A phenylalanine on a strand of a bacterial glutathione peroxidase marked the site, forming a hydrophobic patch with several valines, bordered by lysines and a histidine. A nanobody against this target was varied by one or two swaps at a time, and each design was compared with the best so far, called the reference. All structures and binding effects were computed, so experiments might show something different.

Target sequence: MNEASKTMSDQFPDRLSVNPSSPYYNEEILARDVGIRFKGVEKTNVEEYCISEGWVRVTAGNAKDRFGNPLTIKVHGPVEPYFRDKAAS

Starting nanobody, the first reference: EVQLVESGGRLVRTGGSLRLSCAASGDISSLGEVGWFRQAPGKEREVVAEIDGSDGSTWHADFVKGRFTISRDNAKNTVYLQMNSLKPEDTAVYYCAADDDESLPNFNFHWGQGTQVTVSS

Predicted structure:
């Protein structure tokens, strides 16, 4: 499926990740200044979101997974992505 | 900085019940998310249930729905996990974690030390 055929995606896909290894990585969208509101509050250290399932994935403090990588966790609630571009003044 | 202390983990039989407690050093109504996570030997730590510090709304993972219930008592600054119909696969170290608001706009999760739950057949 190409970008031109996604007519139901107005400005943001349902799921998006900053991780280049993720199938949900999208560098065209990420090249813009992307912000996330979680339960109405801006959050800036979000690795991945899903609107339909209602979660964000974030680094869990200093905790590590069993391979020694930073642990990430899902946090559940309403998610609203937006562009922080400089169009508003 | 919030400190969290879990308690209540012990050995229980399959089908049994157990209530875990997570005592917070500060006002839990001023925290963001508070959650229970678990880590079984050789597995990744996974979210079990969450409760919003301000409005009390909850979320439960599908693998515990109908069996586990997260709740809170603001007067005691304590979050609970009621665990019913326990199974051997629920055996894990259970961790409490909370997002504090002092690091806005970033999430900043703090973790307790964990409490061991062992479910025998």
């Amino acid at each position: 499926m190409n970008e031109a055929s996604k007519t139901m995606s107005d400005q943001f896909p349902d799921r998006l990740s900053v991780n280049p290894s993720s199938p949900y990585y999208n560098e065209e969208i990420l090249a813009r200044d992307v912000g996330i509101r979680f339960k109405g509050v801006e959050k800036t250290n979000v690795e991945e979101y899903c609107i339909s399932e209602g979660w964000v994935r974030v680094t869990a403090g200093n905790a590590k997974d069993r391979f020694g990588n930073p642990l990430t966790i899902k946090v559940h609630g309403p998610v609203e992505p937006y562009f922080r571009d400089k169009a508003a003044s | 900085e919030v400190q969290l202390v879990e308690s209540g983990g012990r050995l229980v039989r399959t089908g049994g019940s157990l209530r875990l407690s997570c005592a917070a050093s500060g006002d839990i109504s001023s925290l963001g998310e508070v959650g229970w996570f678990r880590q079984a030997p050789g597995k990744e730590r996974e979210v079990v249930a969450e409760i919003d510090g301000s409005d009390g709304s909850t979320w439960h993972a599908d693998f515990v729905k109908g069996r586990f219930t997260i709740s809170r008592d603001n007067a005691k600054n304590t979050v609970y996990l009621q665990m019913n119909s326990l199974k051997p696969e629920d055996t894990a170290v259970y961790y409490c974690a909370a997002d504090d608001d002092e690091s806005l706009p970033n999430f900043n999760f703090h973790w307790g030390q964990g409490t061991q739950v062992t479910v025998s057949s």

The first design, p.Phe107Trp in the binder's CDR3 loop, was predicted to destabilize the complex. Phe107 had nestled against target Phe38, Lys43, Val56 and Val58, with a backbone hydrogen bond to Asn45. The variant could not be placed reliably, so crowding by the larger ring was only a possible explanation.

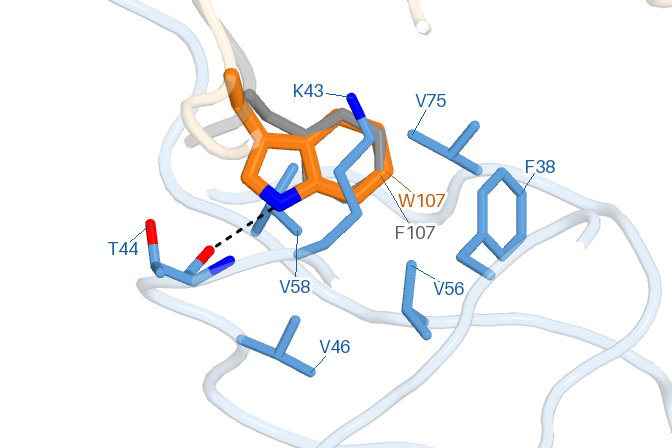
The p.Phe107Trp swap, with the old side chain gray, the new one orange, and target residues including Phe38, Val56 and Val58 blue. Only one of the repeated predictions is pictured each time, with dashes for its possible hydrogen bonds; the description keeps to bonds found in a majority of the models.

At the same position, p.Phe107Ile gave a predicted loss. No dependable binding geometry emerged, but the result suggested that a branched hydrophobic side chain could not stand in for the flat ring.

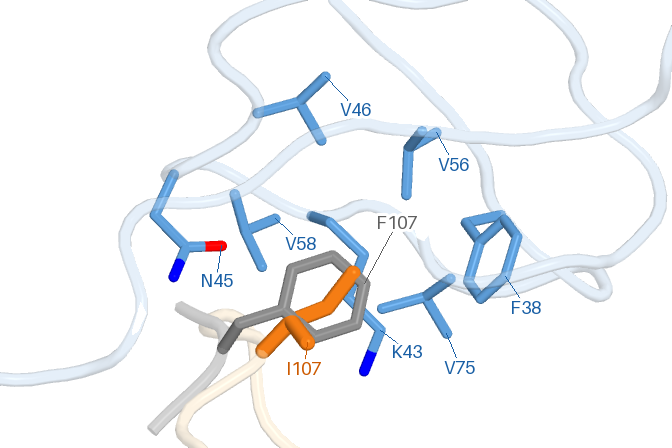
The p.Phe107Ile swap near target Phe38, Val56 and Val58.

In CDR2, p.Trp59Arg was expected to hurt. Trp59 had rested against target His76, and a flexible, charged chain may suit that ring less well, although the variant's placement was uncertain.

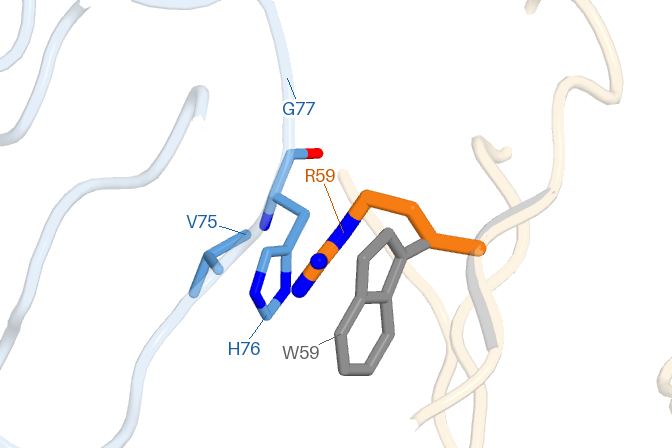
The p.Trp59Arg variant laid onto the earlier design's pose, beside target Val75, His76 and Gly77.

With p.Trp59Ser, the modelled interaction got much weaker. The geometry was again unresolved, but serine was probably too small to cover target His76.

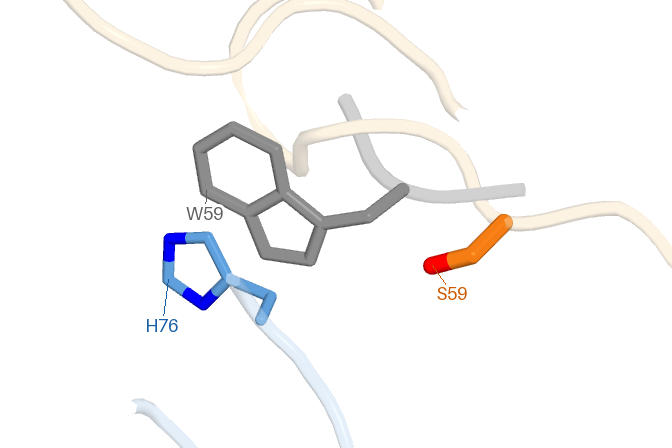
The p.Trp59Ser swap beside target His76.

The CDR2 swap p.Glu50Gln was predicted to stabilize the complex and was carried into the reference. Glutamine kept the packing against target Val75 and His76 and the hydrogen bond to the His76 backbone, while giving up the bond to that histidine's side chain. A neutral amide may have been cheaper to bury beside a valine than a charged carboxylate.

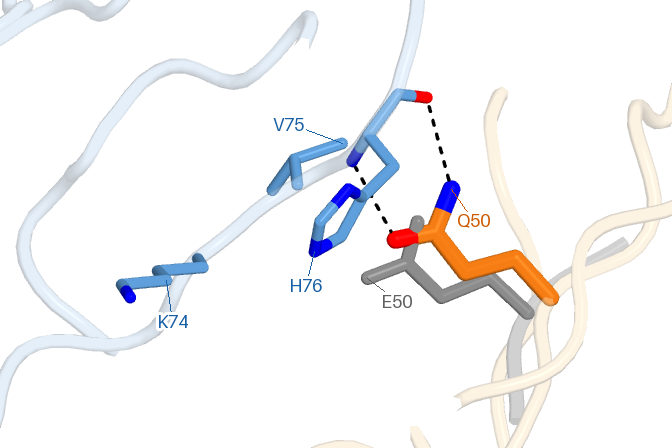
The p.Glu50Gln swap beside target Lys74, Val75 and His76.

In CDR1, p.Glu33Val brought a predicted loss. Glu33 had formed a salt bridge with target Lys39 while lying against Phe38 and Val75, and valine kept only the Val75 contact. Binder Gln50 and Asn106 also lost some packing. The position seemed to need reach and charge more than hydrophobicity.

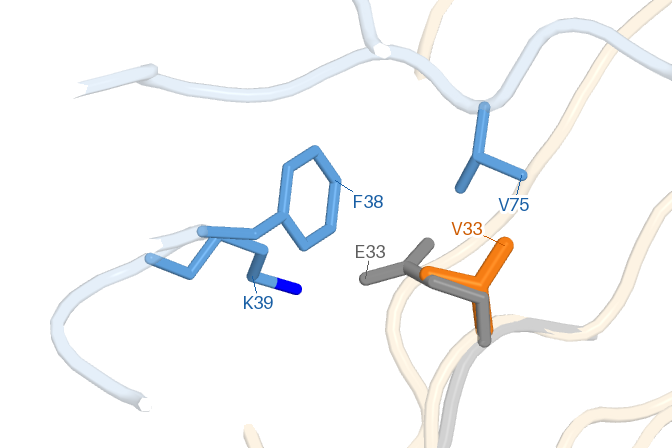
The p.Glu33Val swap near target Phe38, Lys39 and Val75.

Pairing p.Pro105Asp with p.Asn106Val in CDR3 made the modelled interaction stronger, and both entered the reference. Asp105 kept proline's packing and backbone-to-backbone bond with target Thr44 and added another backbone hydrogen bond there, plausibly through the amide hydrogen that proline lacks. Val106 gave up a bond to Thr44 but stayed against target Asn45. Nearby, binder Leu104 gained a backbone bond to target Lys43, and binder Phe107 reached target Val46. Neither swap could be credited alone.

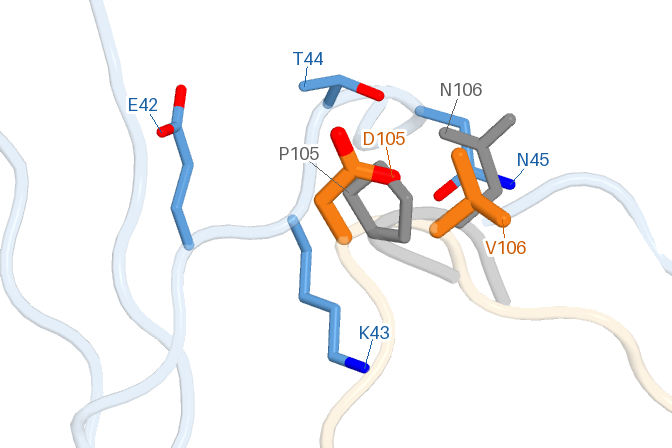
The p.Pro105Asp and p.Asn106Val swaps along target Glu42, Lys43, Thr44 and Asn45.

Combining p.Gln50Glu with the CDR3 swap p.Leu104Ser left predicted binding about the same, so the reference stood. Glu50 regained its bond to the target His76 side chain, Ser104 kept the backbone bond to target Lys43, and binder Glu33 slipped off target Phe38. Since glutamine had been preferred earlier, serine or the altered loop may have offset the reversal.

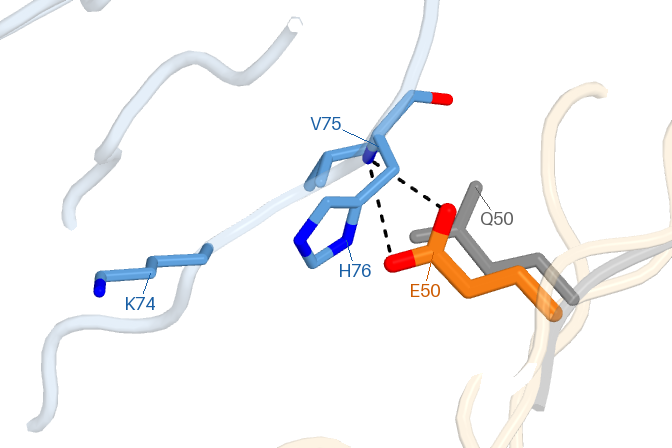
The p.Gln50Glu swap beside target Lys74, Val75 and His76.

The CDR3 swap p.Ser103Lys was expected to make little difference and was not kept. Either side chain only grazed target Val41, and a new backbone bond from binder Gly42 to target Arg66 brought no evident benefit.

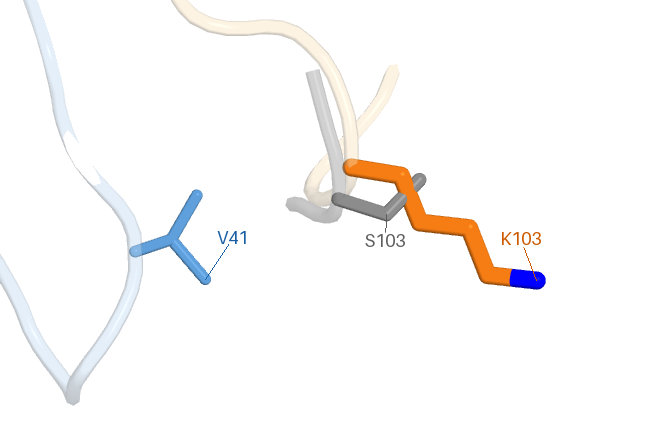
The p.Ser103Lys swap near target Val41.

With p.Asp105Leu, the modelled interaction held steady, and the reference kept aspartate. Leucine lost the packing against target Thr44 but preserved both backbone hydrogen bonds, suggesting that the main chain did the work here.

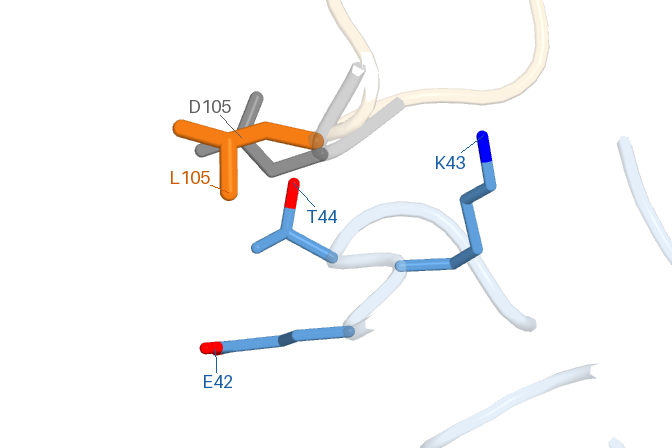
The p.Asp105Leu swap beside target Glu42, Lys43 and Thr44.

Together, p.Leu104Asp and p.Phe107Tyr produced a large predicted loss. Asp104 retained the backbone bond to target Lys43, while Tyr107 traded target Val46 and Val56 for Val75. Binder Glu33 lost touch with target Phe38, and binder Glu102 lost its backbone bond to Lys43. A hydroxyl may have fitted poorly among the valines, but the added charge at position 104 could also have contributed.

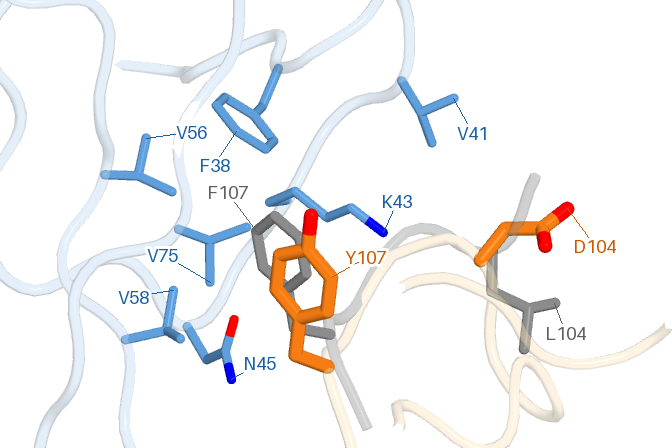
The p.Phe107Tyr and p.Leu104Asp swaps with target residues including Phe38, Lys43, Val58 and Val75.

Back in CDR2, p.Trp59Asn was predicted to destabilize the complex severely. Asparagine still touched target His76, although binder Gln50 lost its packing against target Val75. Mere contact with the histidine was apparently no substitute for a broad aromatic face.

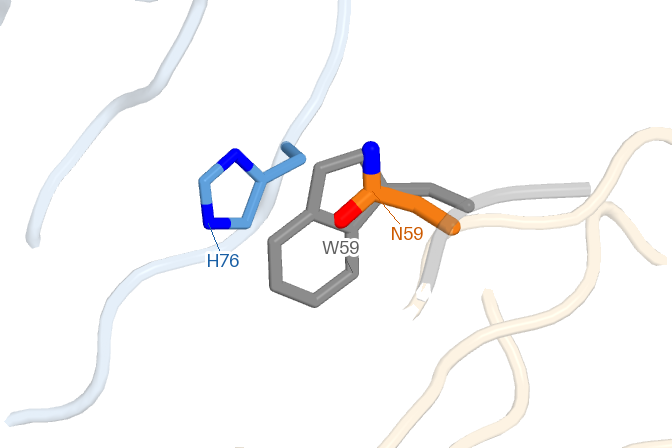
The p.Trp59Asn swap beside target His76.

The design carrying p.Asp105Tyr was predicted to be neutral and was set aside. Tyrosine kept both backbone bonds to target Thr44 and leaned on target Glu42. Binder Trp111 gained a bond to the backbone of target Ala60, while binder Glu102 lost its bond to target Lys43. Once more, the side chain at position 105 seemed to matter little.

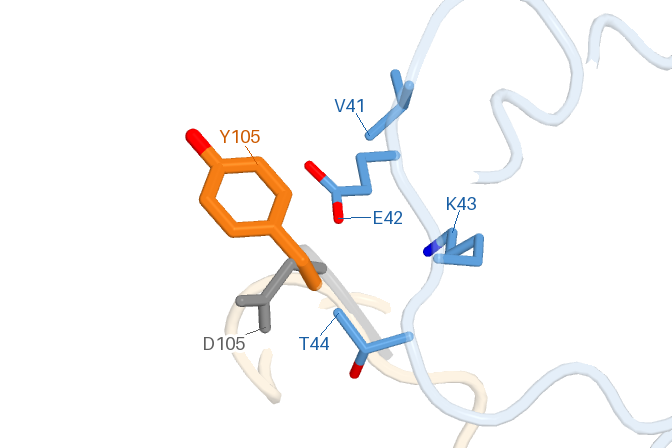
The p.Asp105Tyr swap beside target Val41, Glu42, Lys43 and Thr44.

Joining p.Gln50Thr with the CDR3 swap p.Asp101Glu was expected to hurt badly. Thr50 lost glutamine's hold on target Val75 and His76, and Glu101 made no lasting contact where aspartate had brushed target Lys43. Binder Glu33, Glu102 and Asp105 also shed contacts, though Trp111 gained its bond to target Ala60. Threonine was plausibly too short to reach the strand, but the two effects could not be separated.

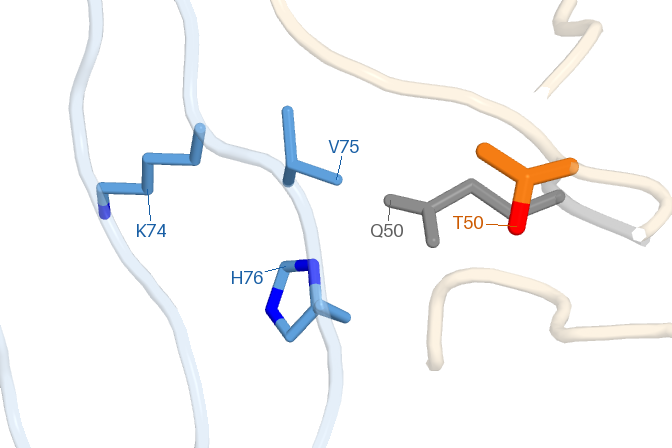
The p.Gln50Thr swap beside target Lys74, Val75 and His76.

After p.Glu33Asn, the modelled interaction got weaker. The salt bridge to target Lys39 became a hydrogen bond, the contact with target Phe38 vanished, and binder Gln50 came away from target Val75. As with valine, a shorter, uncharged residue seemed unable to do all that glutamate did.

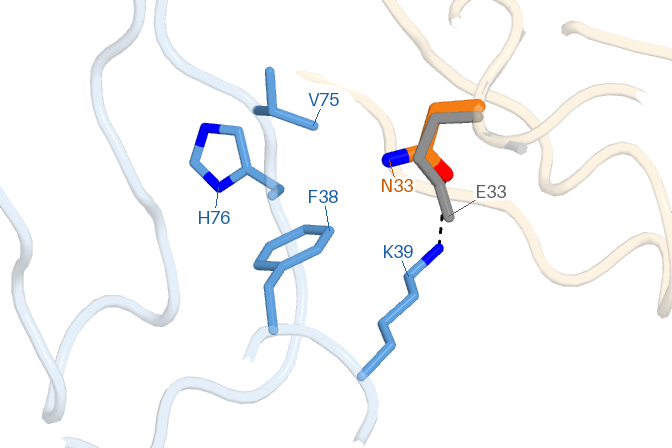
The p.Glu33Asn swap near target Phe38, Lys39, Val75 and His76.

In CDR3, p.Glu102Pro yielded a predicted gain and joined the reference. Both residues made the same backbone hydrogen bond to target Lys43, so the contacts did not explain the result. Proline restricts backbone motion and may have held the loop in a suitable shape.

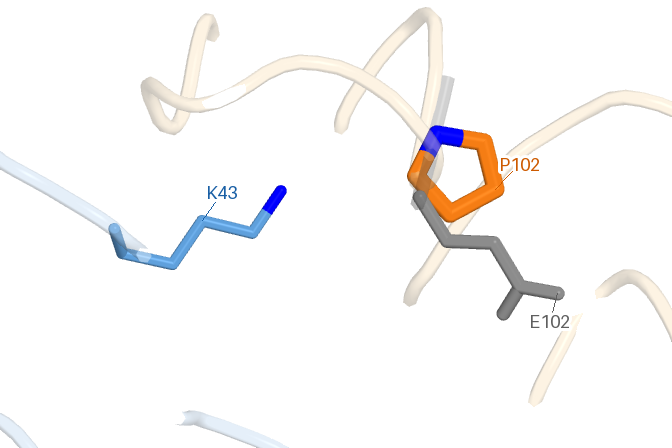
The p.Glu102Pro swap beside target Lys43.

Introducing p.Trp59Phe with p.Ser103Thr brought no appreciable predicted change, and neither was retained. Phe59 lay against target His76 as tryptophan had, and Thr103 only skimmed target Val41. Set beside arginine, serine and asparagine, this suggested that an aromatic ring was what position 59 needed.

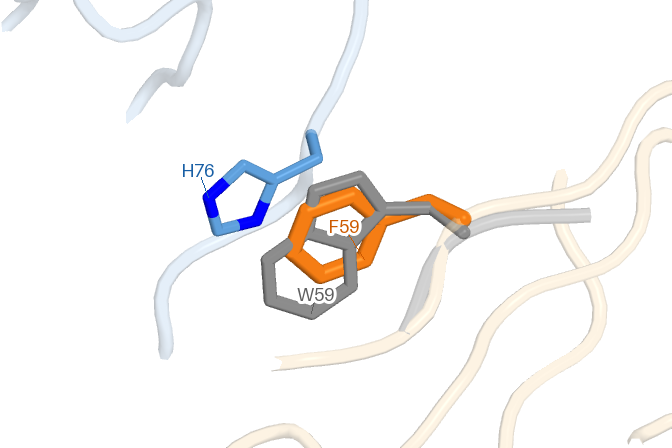
The p.Trp59Phe swap beside target His76.

The swap p.Phe107Pro was predicted to destabilize the complex greatly. Proline still met target Lys43 and Val58 but lost Phe38, Val56 and the backbone bond to Asn45. Binder Val106 also left Asn45, and new packing by binder Glu44 and Phe109 did not compensate. Removing both the aromatic ring and the backbone amide hydrogen probably accounted for the damage.

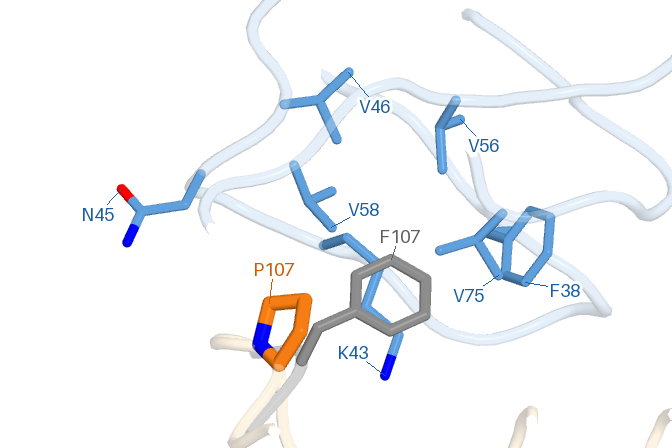
The p.Phe107Pro swap among target residues including Phe38, Asn45, Val56 and Val58.

The best design overall carried p.Glu50Gln, p.Glu102Pro, p.Pro105Asp and p.Asn106Val. It showed a large predicted gain over the start, and its interface was modelled with confidence.

Final sequence: EVQLVESGGRLVRTGGSLRLSCAASGDISSLGEVGWFRQAPGKEREVVAQIDGSDGSTWHADFVKGRFTISRDNAKNTVYLQMNSLKPEDTAVYYCAADDDPSLDVFNFHWGQGTQVTVSS

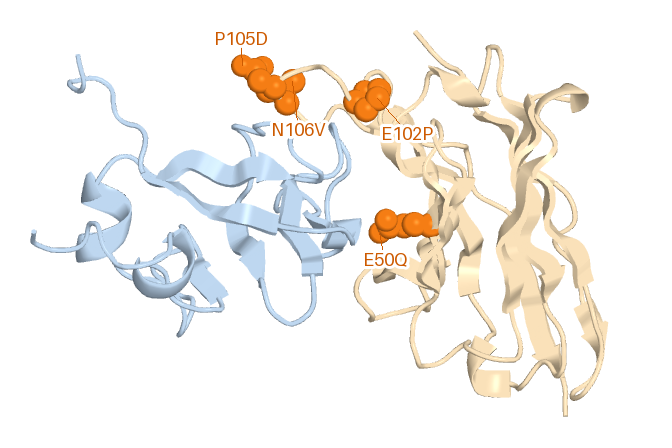
The whole final complex, with the target pale blue, the binder pale orange and the side chains that differ from the start as orange spheres.

Taken together, the predictions favored a binder that covered the target's hydrophobic strands with aromatic rings. Binder Phe107, against target Phe38, Val56 and Val58, fared better than every alternative tried, while position 59 accepted tryptophan or phenylalanine against target His76. Binder Phe37, Phe109 and Trp111 covered the area around target Ile73, though they were never varied. At the polar edges, the models favored binder Glu33, which joined the untested Asp52 in pairing with target Lys39, and a side chain at position 50 long enough to bond to the target His76 backbone, preferably glutamine.

Along target Lys43 and Thr44, CDR3 made its bonds mainly through the backbone. There the predictions favored proline at binder position 102 and the Asp105 and Val106 pair, while tolerating several side chains at 103 and 105. They argued against replacing Phe107, removing the aromatic ring at 59 or putting a short, neutral residue at 33, and, less certainly, against shortening the side chain at 50.